A binder for this site on a potato (Solanum tuberosum) CC-NBS-LRR resistance protein had to satisfy the backbone hydrogen-bonding groups of an exposed strand while fitting against loops that mixed nonpolar and charged side chains.

Target sequence: MPKLWYVEICDCPLLEALSDGIGNLVSLQQLRLQSCKKLEYLPSRDAIRRLTKLRNLEIEGCPKLEESCNNRSGPNSQWSNISHIPKVKVGGSIIQDLPVGPS

Starting minibinder, 91 residues: PSLEEIRRERREVREQVRPLIEEIRRAARRAGGRGVIRQYQPPNLPAEQEEVEEEGGWRIRIQIRPVPPNPNNPEPGYAVRIWHEPIPPPQ

The two are predicted to dock like this:
Amino acid sequence: MPKLWYVEICDCPLLEALSDGIGNLVSLQQLRLQSCKKLEYLPSRDAIRRLTKLRNLEIEGCPKLEESCNNRSGPNSQWSNISHIPKVKVGGSIIQDLPVGPS
Amino acid sequence: PSLEEIRRERREVREQVRPLIEEIRRAARRAGGRGVIRQYQPPNLPAEQEEVEEEGGWRIRIQIRPVPPNPNNPEPGYAVRIWHEPIPPPQ
């Protein structure tokens, strides 16, 4: 089975949500969401946590996701869905950069 | 790898991302009304292919390319990029 390492979704202004199906891309190491103006909902926490190899998440130009992912504790926060990912960049700022062991 | 193996692996990667493509296609259909779903075969490049679908007045572009081995990934893998662009109206 071929390994899918990188997924980029860009310039999809009509997309409003990512379904839990992305959790089946178990080889995924990097996900980039760029310029998706209506994108408001990430997959569930459980779906994202199935991506055990996901090390880098970038969200840029997605204002609704930027708001909910920068808000770590509010009622509309989606931070808990992605807080396990070592490197998270939102709106041009690295908001999490956890060390990944040398092994 | 043979051309047939590359084509098979590309189809398998395409199937892995099919639910994501359908989510994007459904969003475009809601915004643009009726659309005709057509698969456009981009130029056949063994290492890289671009697929184009049209839905709801939008063109959905899908690029699937191999990624060579590197120190973090000693076997070859694939990258997918998916994006929209509007279909220009007829004059």

The binder's third strand paired with the target's backbone between Lys3 and Asp11, and its first helix lay alongside, reaching target Pro2 at one end and Leu14 at the other. Each candidate carried replacements in the binder and was compared with the template, the best design up to that point. All structures and binding effects were computed, and none was tested by experiment.

Leucine in place of Glu23, with tyrosine in place of Ala27, left predicted affinity about the same. Both sat on the first helix. Leu23 kept the contact with target Ser19 and added Leu15 and Leu18, while Tyr27 traded target Leu14 for Leu15 and Glu16. The wider coverage brought no clear benefit, and neither replacement was kept.

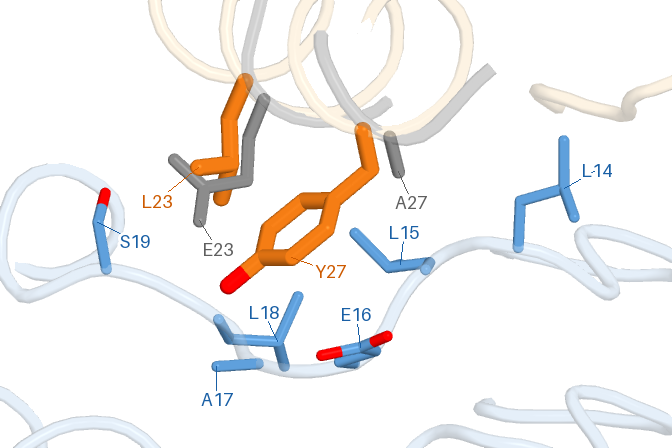
Leucine in place of Glu23 and tyrosine in place of Ala27, with old side chains gray, new ones orange and target Leu14 through Ser19 blue. Each close-up shows one of several predicted models, with close polar atoms joined by dashes; some don't hold up in repeat predictions, and the text doesn't count them.

Leucine in place of Val17 and glutamine in place of Asn73 were predicted to impair binding. On the helix, Leu17 made fuller contact with target Leu4, and in a loop Gln73 preserved the hydrogen bond to target Gln29. Elsewhere, binder Pro19 gained target Gly21 and binder Ile24 lost target Cys12. These mixed changes offered no clear explanation.

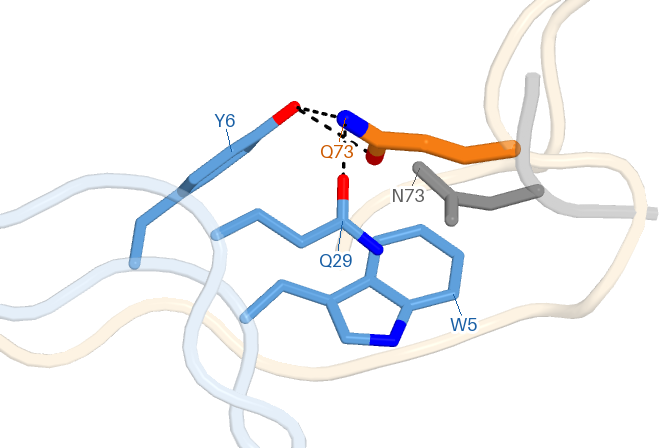
Glutamine in place of Asn73, beside target Trp5, Tyr6 and Gln29.

Methionine in place of His84 was predicted to improve binding. This third-strand residue retained its backbone hydrogen bond to target Asp11 and its contact with Cys12, and now also reached Pro13. A flexible, nonpolar side chain probably fitted the proline ring better than histidine had. This candidate became the template.

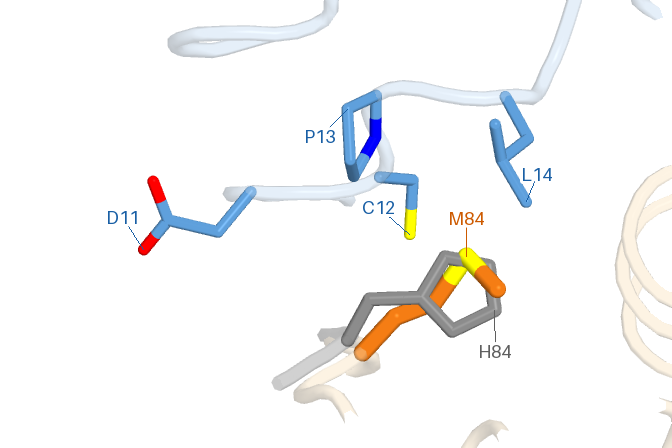
Methionine in place of His84, beside target Asp11 through Leu14.

With histidine in place of Tyr78 and glycine in place of Val80, predicted affinity fell sharply. Both strand positions kept their backbone hydrogen bonds, but position 78 exchanged target Pro2 for Leu4, and Gly80 had no side chain to rest against Leu4. Lost packing and glycine's flexibility may have outweighed new polar contacts with target Lys3, though neither replacement was tested alone.

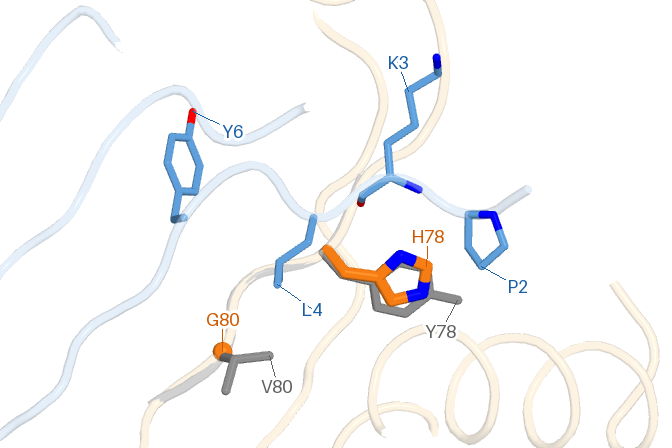
Histidine in place of Tyr78 and glycine in place of Val80, near target Pro2, Lys3, Leu4 and Tyr6.

Serine in place of Arg30, together with valine in place of Ile82, made little difference to predicted binding. The helix gave up its salt bridge to target Glu16, while Val82 on the strand picked up target Ile9. Either both effects were small or they offset each other, and the template stood.

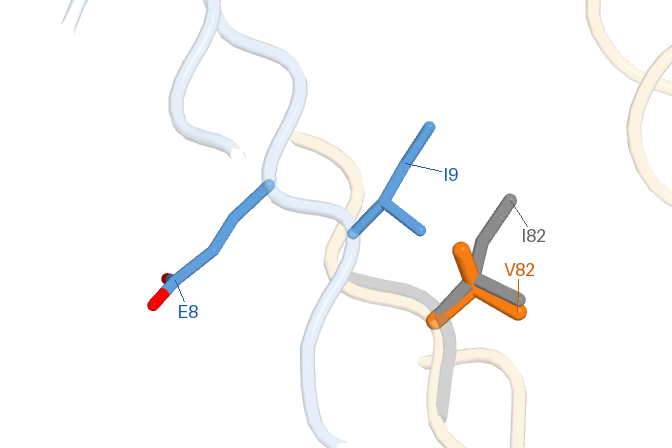
Valine in place of Ile82, near target Glu8 and Ile9.

Isoleucine in place of both Leu20 and Ala28 was predicted to stabilize the complex. On the helix, Ile20 held on to target Ile9 and added Ile22, whereas Ile28 only grazed target Leu14, as alanine had. Binder Pro19 and Glu23 gained target Gly21 and Ala17, respectively, and binder Glu75 formed a salt bridge with target Lys3. A better nonpolar fit at position 20 was plausible, but the credit belonged to the pair, and both joined Met84 in the template.

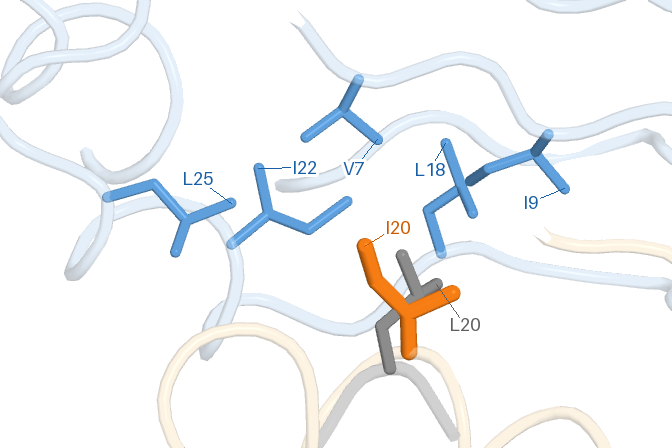
Isoleucine in place of Leu20, among target Val7, Ile9, Leu18, Ile22 and Leu25.

Methionine in place of Glu12 and tryptophan in place of Val80 were predicted to destabilize the complex severely. Met12 on the helix added target Met1 to its Pro2 contact, and Trp80 touched target Val7 as well as Leu4. However, binder Ile24 lost target Cys12, and binder Asn73 lost a hydrogen bond to target Tyr6. The bulky indole may have disturbed the surrounding fit.

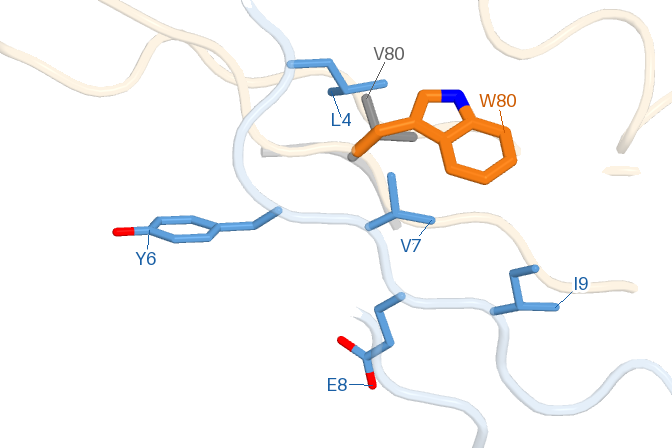
Tryptophan in place of Val80, near target Leu4, Tyr6 and Val7.

With tyrosine in place of Gly77 and valine in place of Tyr78, predicted affinity fell. Tyr77 lay against target Lys3 and Trp5, which glycine had scarcely reached. Val78, though, swapped target Pro2 for Leu4 and lost the backbone hydrogen bond to Tyr6. The added packing apparently could not make up for disruption at this end of the strand.

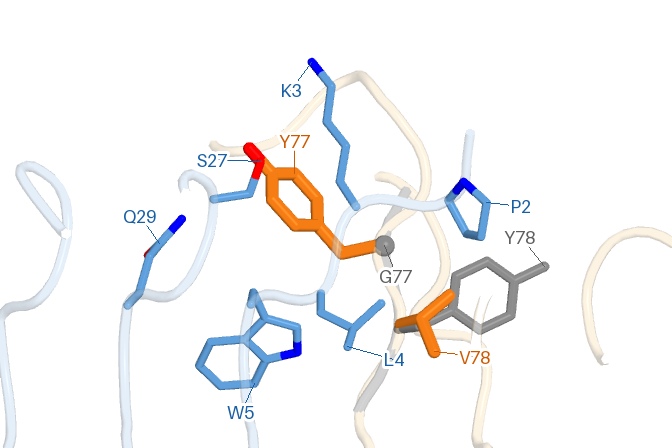
Tyrosine in place of Gly77 and valine in place of Tyr78, near target Pro2 through Trp5.

Asparagine in place of Val67, with lysine in place of Val80, was predicted to impair binding greatly. On the second strand, Asn67 kept target Trp5 but lost Tyr6. Lys80 maintained the backbone pairing but no longer touched target Leu4. Both replacements put polar groups where valines had covered hydrophobic surface, a likely source of the penalty.

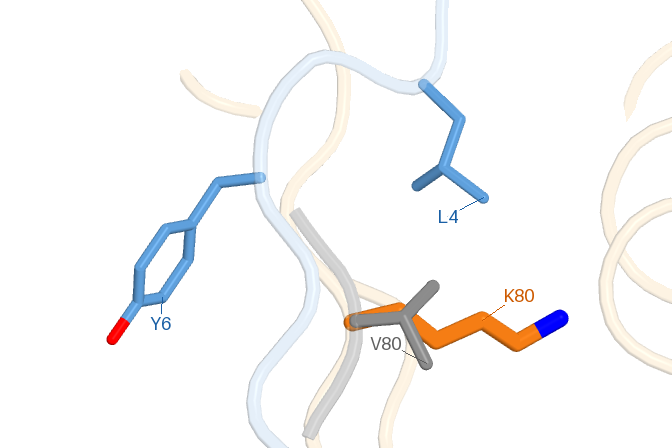
Lysine in place of Val80, near target Leu4 and Tyr6.

Threonine in place of Val17 left predicted affinity essentially unchanged. The two similarly shaped side chains only brushed target Leu4. The bond from binder Asn73 to target Tyr6 disappeared here too, suggesting that its loss alone cost little.

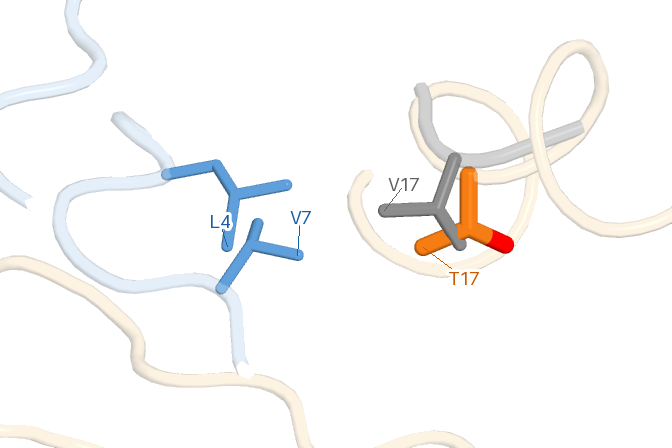
Threonine in place of Val17, near target Leu4 and Val7.

Valine in place of Glu12 had no clear effect on predicted binding. It met target Pro2 as glutamate had, so that contact did not seem to need a charge. The template kept Glu12.

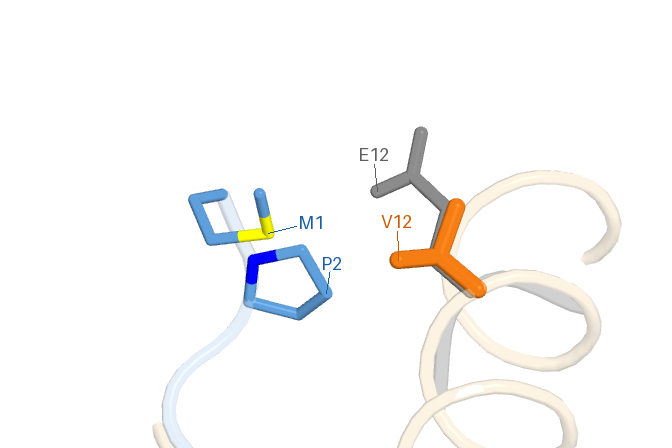
Valine in place of Glu12, beside target Met1 and Pro2.

Glutamine in place of Glu12 and lysine in place of Ile82 were predicted to destabilize the complex strongly. Gln12 still touched target Pro2, and Lys82 kept the backbone bonds to target Glu8 and Cys10, but binder Ile24 parted from target Cys12. Since position 12 had tolerated valine, lysine was the likelier cause.

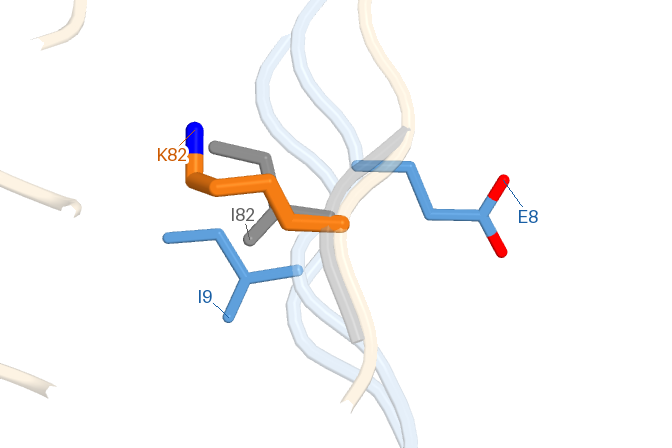
Lysine in place of Ile82, near target Glu8 and Ile9.

With glutamine in place of Pro76, predicted affinity held steady. This loop proline had only skimmed target Lys3 and Trp5, and glutamine stayed at the fringe of Trp5, consistent with a peripheral position.

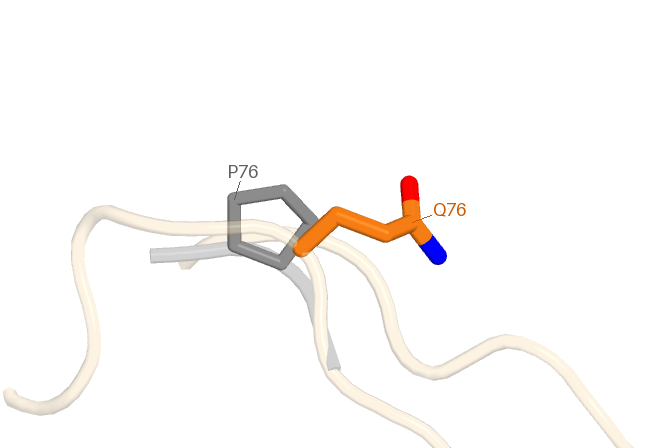
Glutamine in place of Pro76, with no target residue close enough to show.

Glycine in place of Ala27, combined with valine in place of Ile82, was predicted to leave binding much as it was. Gly27 largely gave up target Leu14, while Val82 preserved the strand pairing. Valine, nonpolar and beta-branched like isoleucine, again appeared acceptable, but the template did not change.

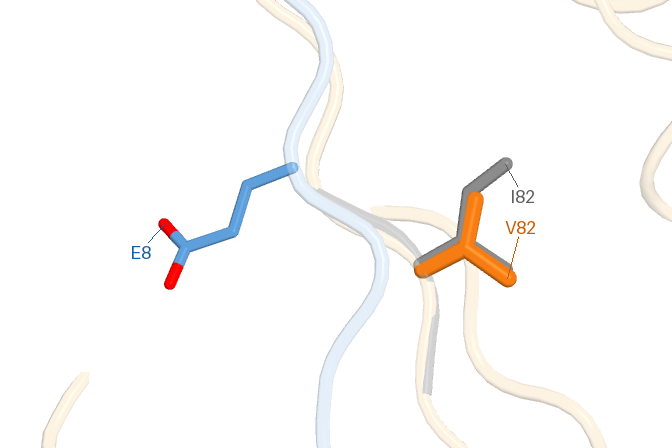
Valine in place of Ile82, beside target Glu8.

Lysine in place of Ile82, on its own, made predicted affinity fall steeply. The backbone bonds survived, and binder Ile24 again lost target Cys12. Lysine alone was thus enough for a large penalty, perhaps because its charge was poorly solvated where the binder's strand and helix met the target.

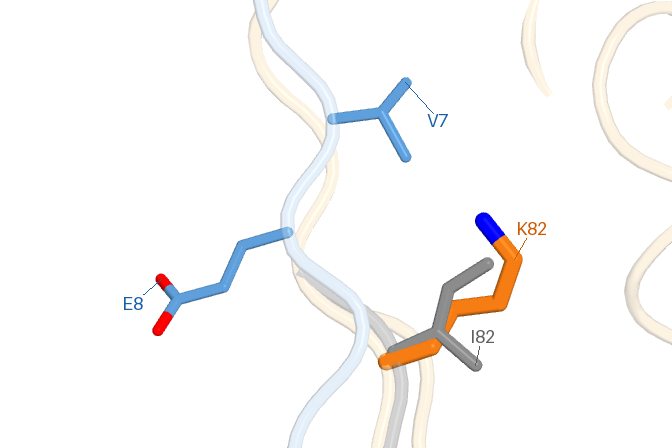
Lysine in place of Ile82, near target Val7 and Glu8.

Phenylalanine in place of Pro76 and arginine in place of Ile82 were predicted to impair binding severely. Phe76 hardly reached target Lys3. Arg82 stayed paired with the target strand, but binder Ile24 and Val67 lost target Cys12 and Tyr6, respectively. The resemblance to lysine suggested that a long, positive side chain did not suit position 82, even with target Glu8 nearby.

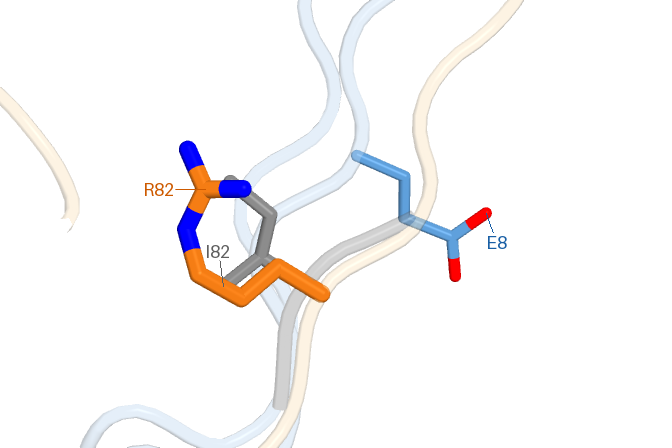
Arginine in place of Ile82, beside target Glu8.

Tryptophan in place of Tyr78 left the complex about as stable in the prediction. It retained target Pro2 and the backbone bonds and added Leu4, although binder Glu75 lost its salt bridge to target Lys3. A large aromatic ring seemed able to cover Pro2 where histidine and valine had not. Tyr78 stayed in the template.

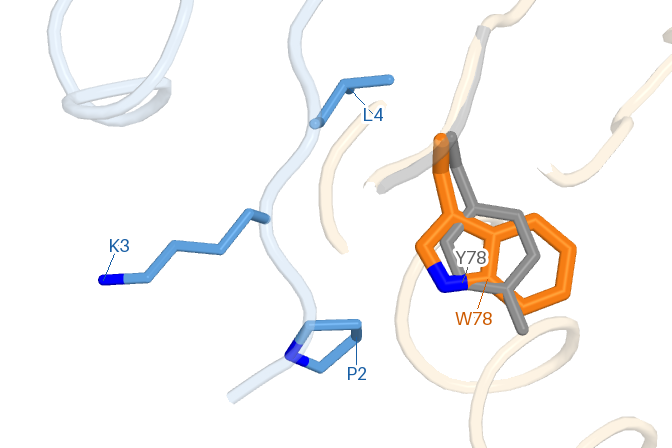
Tryptophan in place of Tyr78, near target Pro2, Lys3 and Leu4.

Isoleucine in place of Val13 and tyrosine in place of Met84 were predicted to destabilize the complex. Ile13 on the helix added target Leu4 to its Pro2 contact. Tyr84 still covered target Cys12, Pro13 and Leu14, but exchanged the backbone pairing with Asp11 for a hydrogen bond to Leu14's backbone. The rigid ring may have displaced the strand's end, though Ile13 could also have contributed.

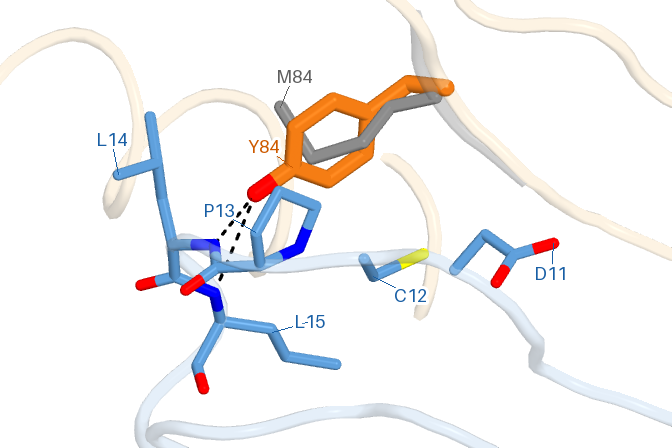
Tyrosine in place of Met84, beside target Asp11 through Leu15.

The best design carried isoleucine in place of Leu20 and Ala28 and methionine in place of His84. Its predicted binding was far better than that of the starting design, and its interface was modelled with confidence.

Final sequence: PSLEEIRRERREVREQVRPIIEEIRRAIRRAGGRGVIRQYQPPNLPAEQEEVEEEGGWRIRIQIRPVPPNPNNPEPGYAVRIWMEPIPPPQ

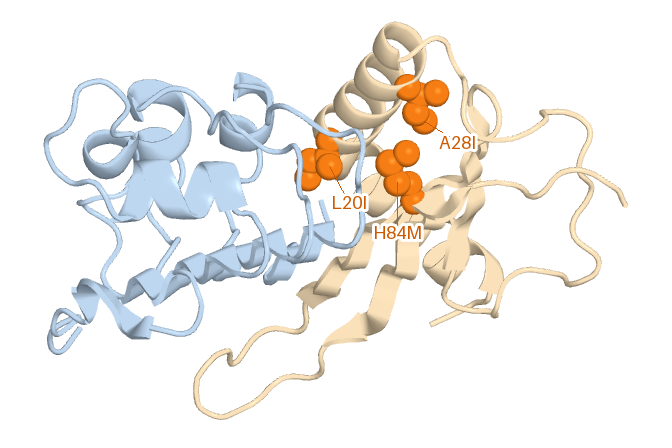
The final complex, with the target pale blue, the binder pale orange and side chains that differ from the start as orange spheres.

Overall, the predictions favored a binder strand paired with the target through positions 78, 80, 82 and 84. The preferred side chains were a large aromatic at 78, a compact valine at 80, isoleucine or valine at 82, and a flexible, nonpolar methionine at 84. On the helix they favored isoleucines at 20 and 28, introduced together, with Ile20 facing target Ile9 and Ile22, while positions 12, 23, 27 and 30 tolerated some change. They argued most directly against positive charge at 82. Paired replacements also counted against glycine, tryptophan or lysine at 80, smaller residues at 78, and tyrosine at 84. Extra contacts were no reliable sign of higher predicted affinity, especially when existing packing or backbone pairing was lost.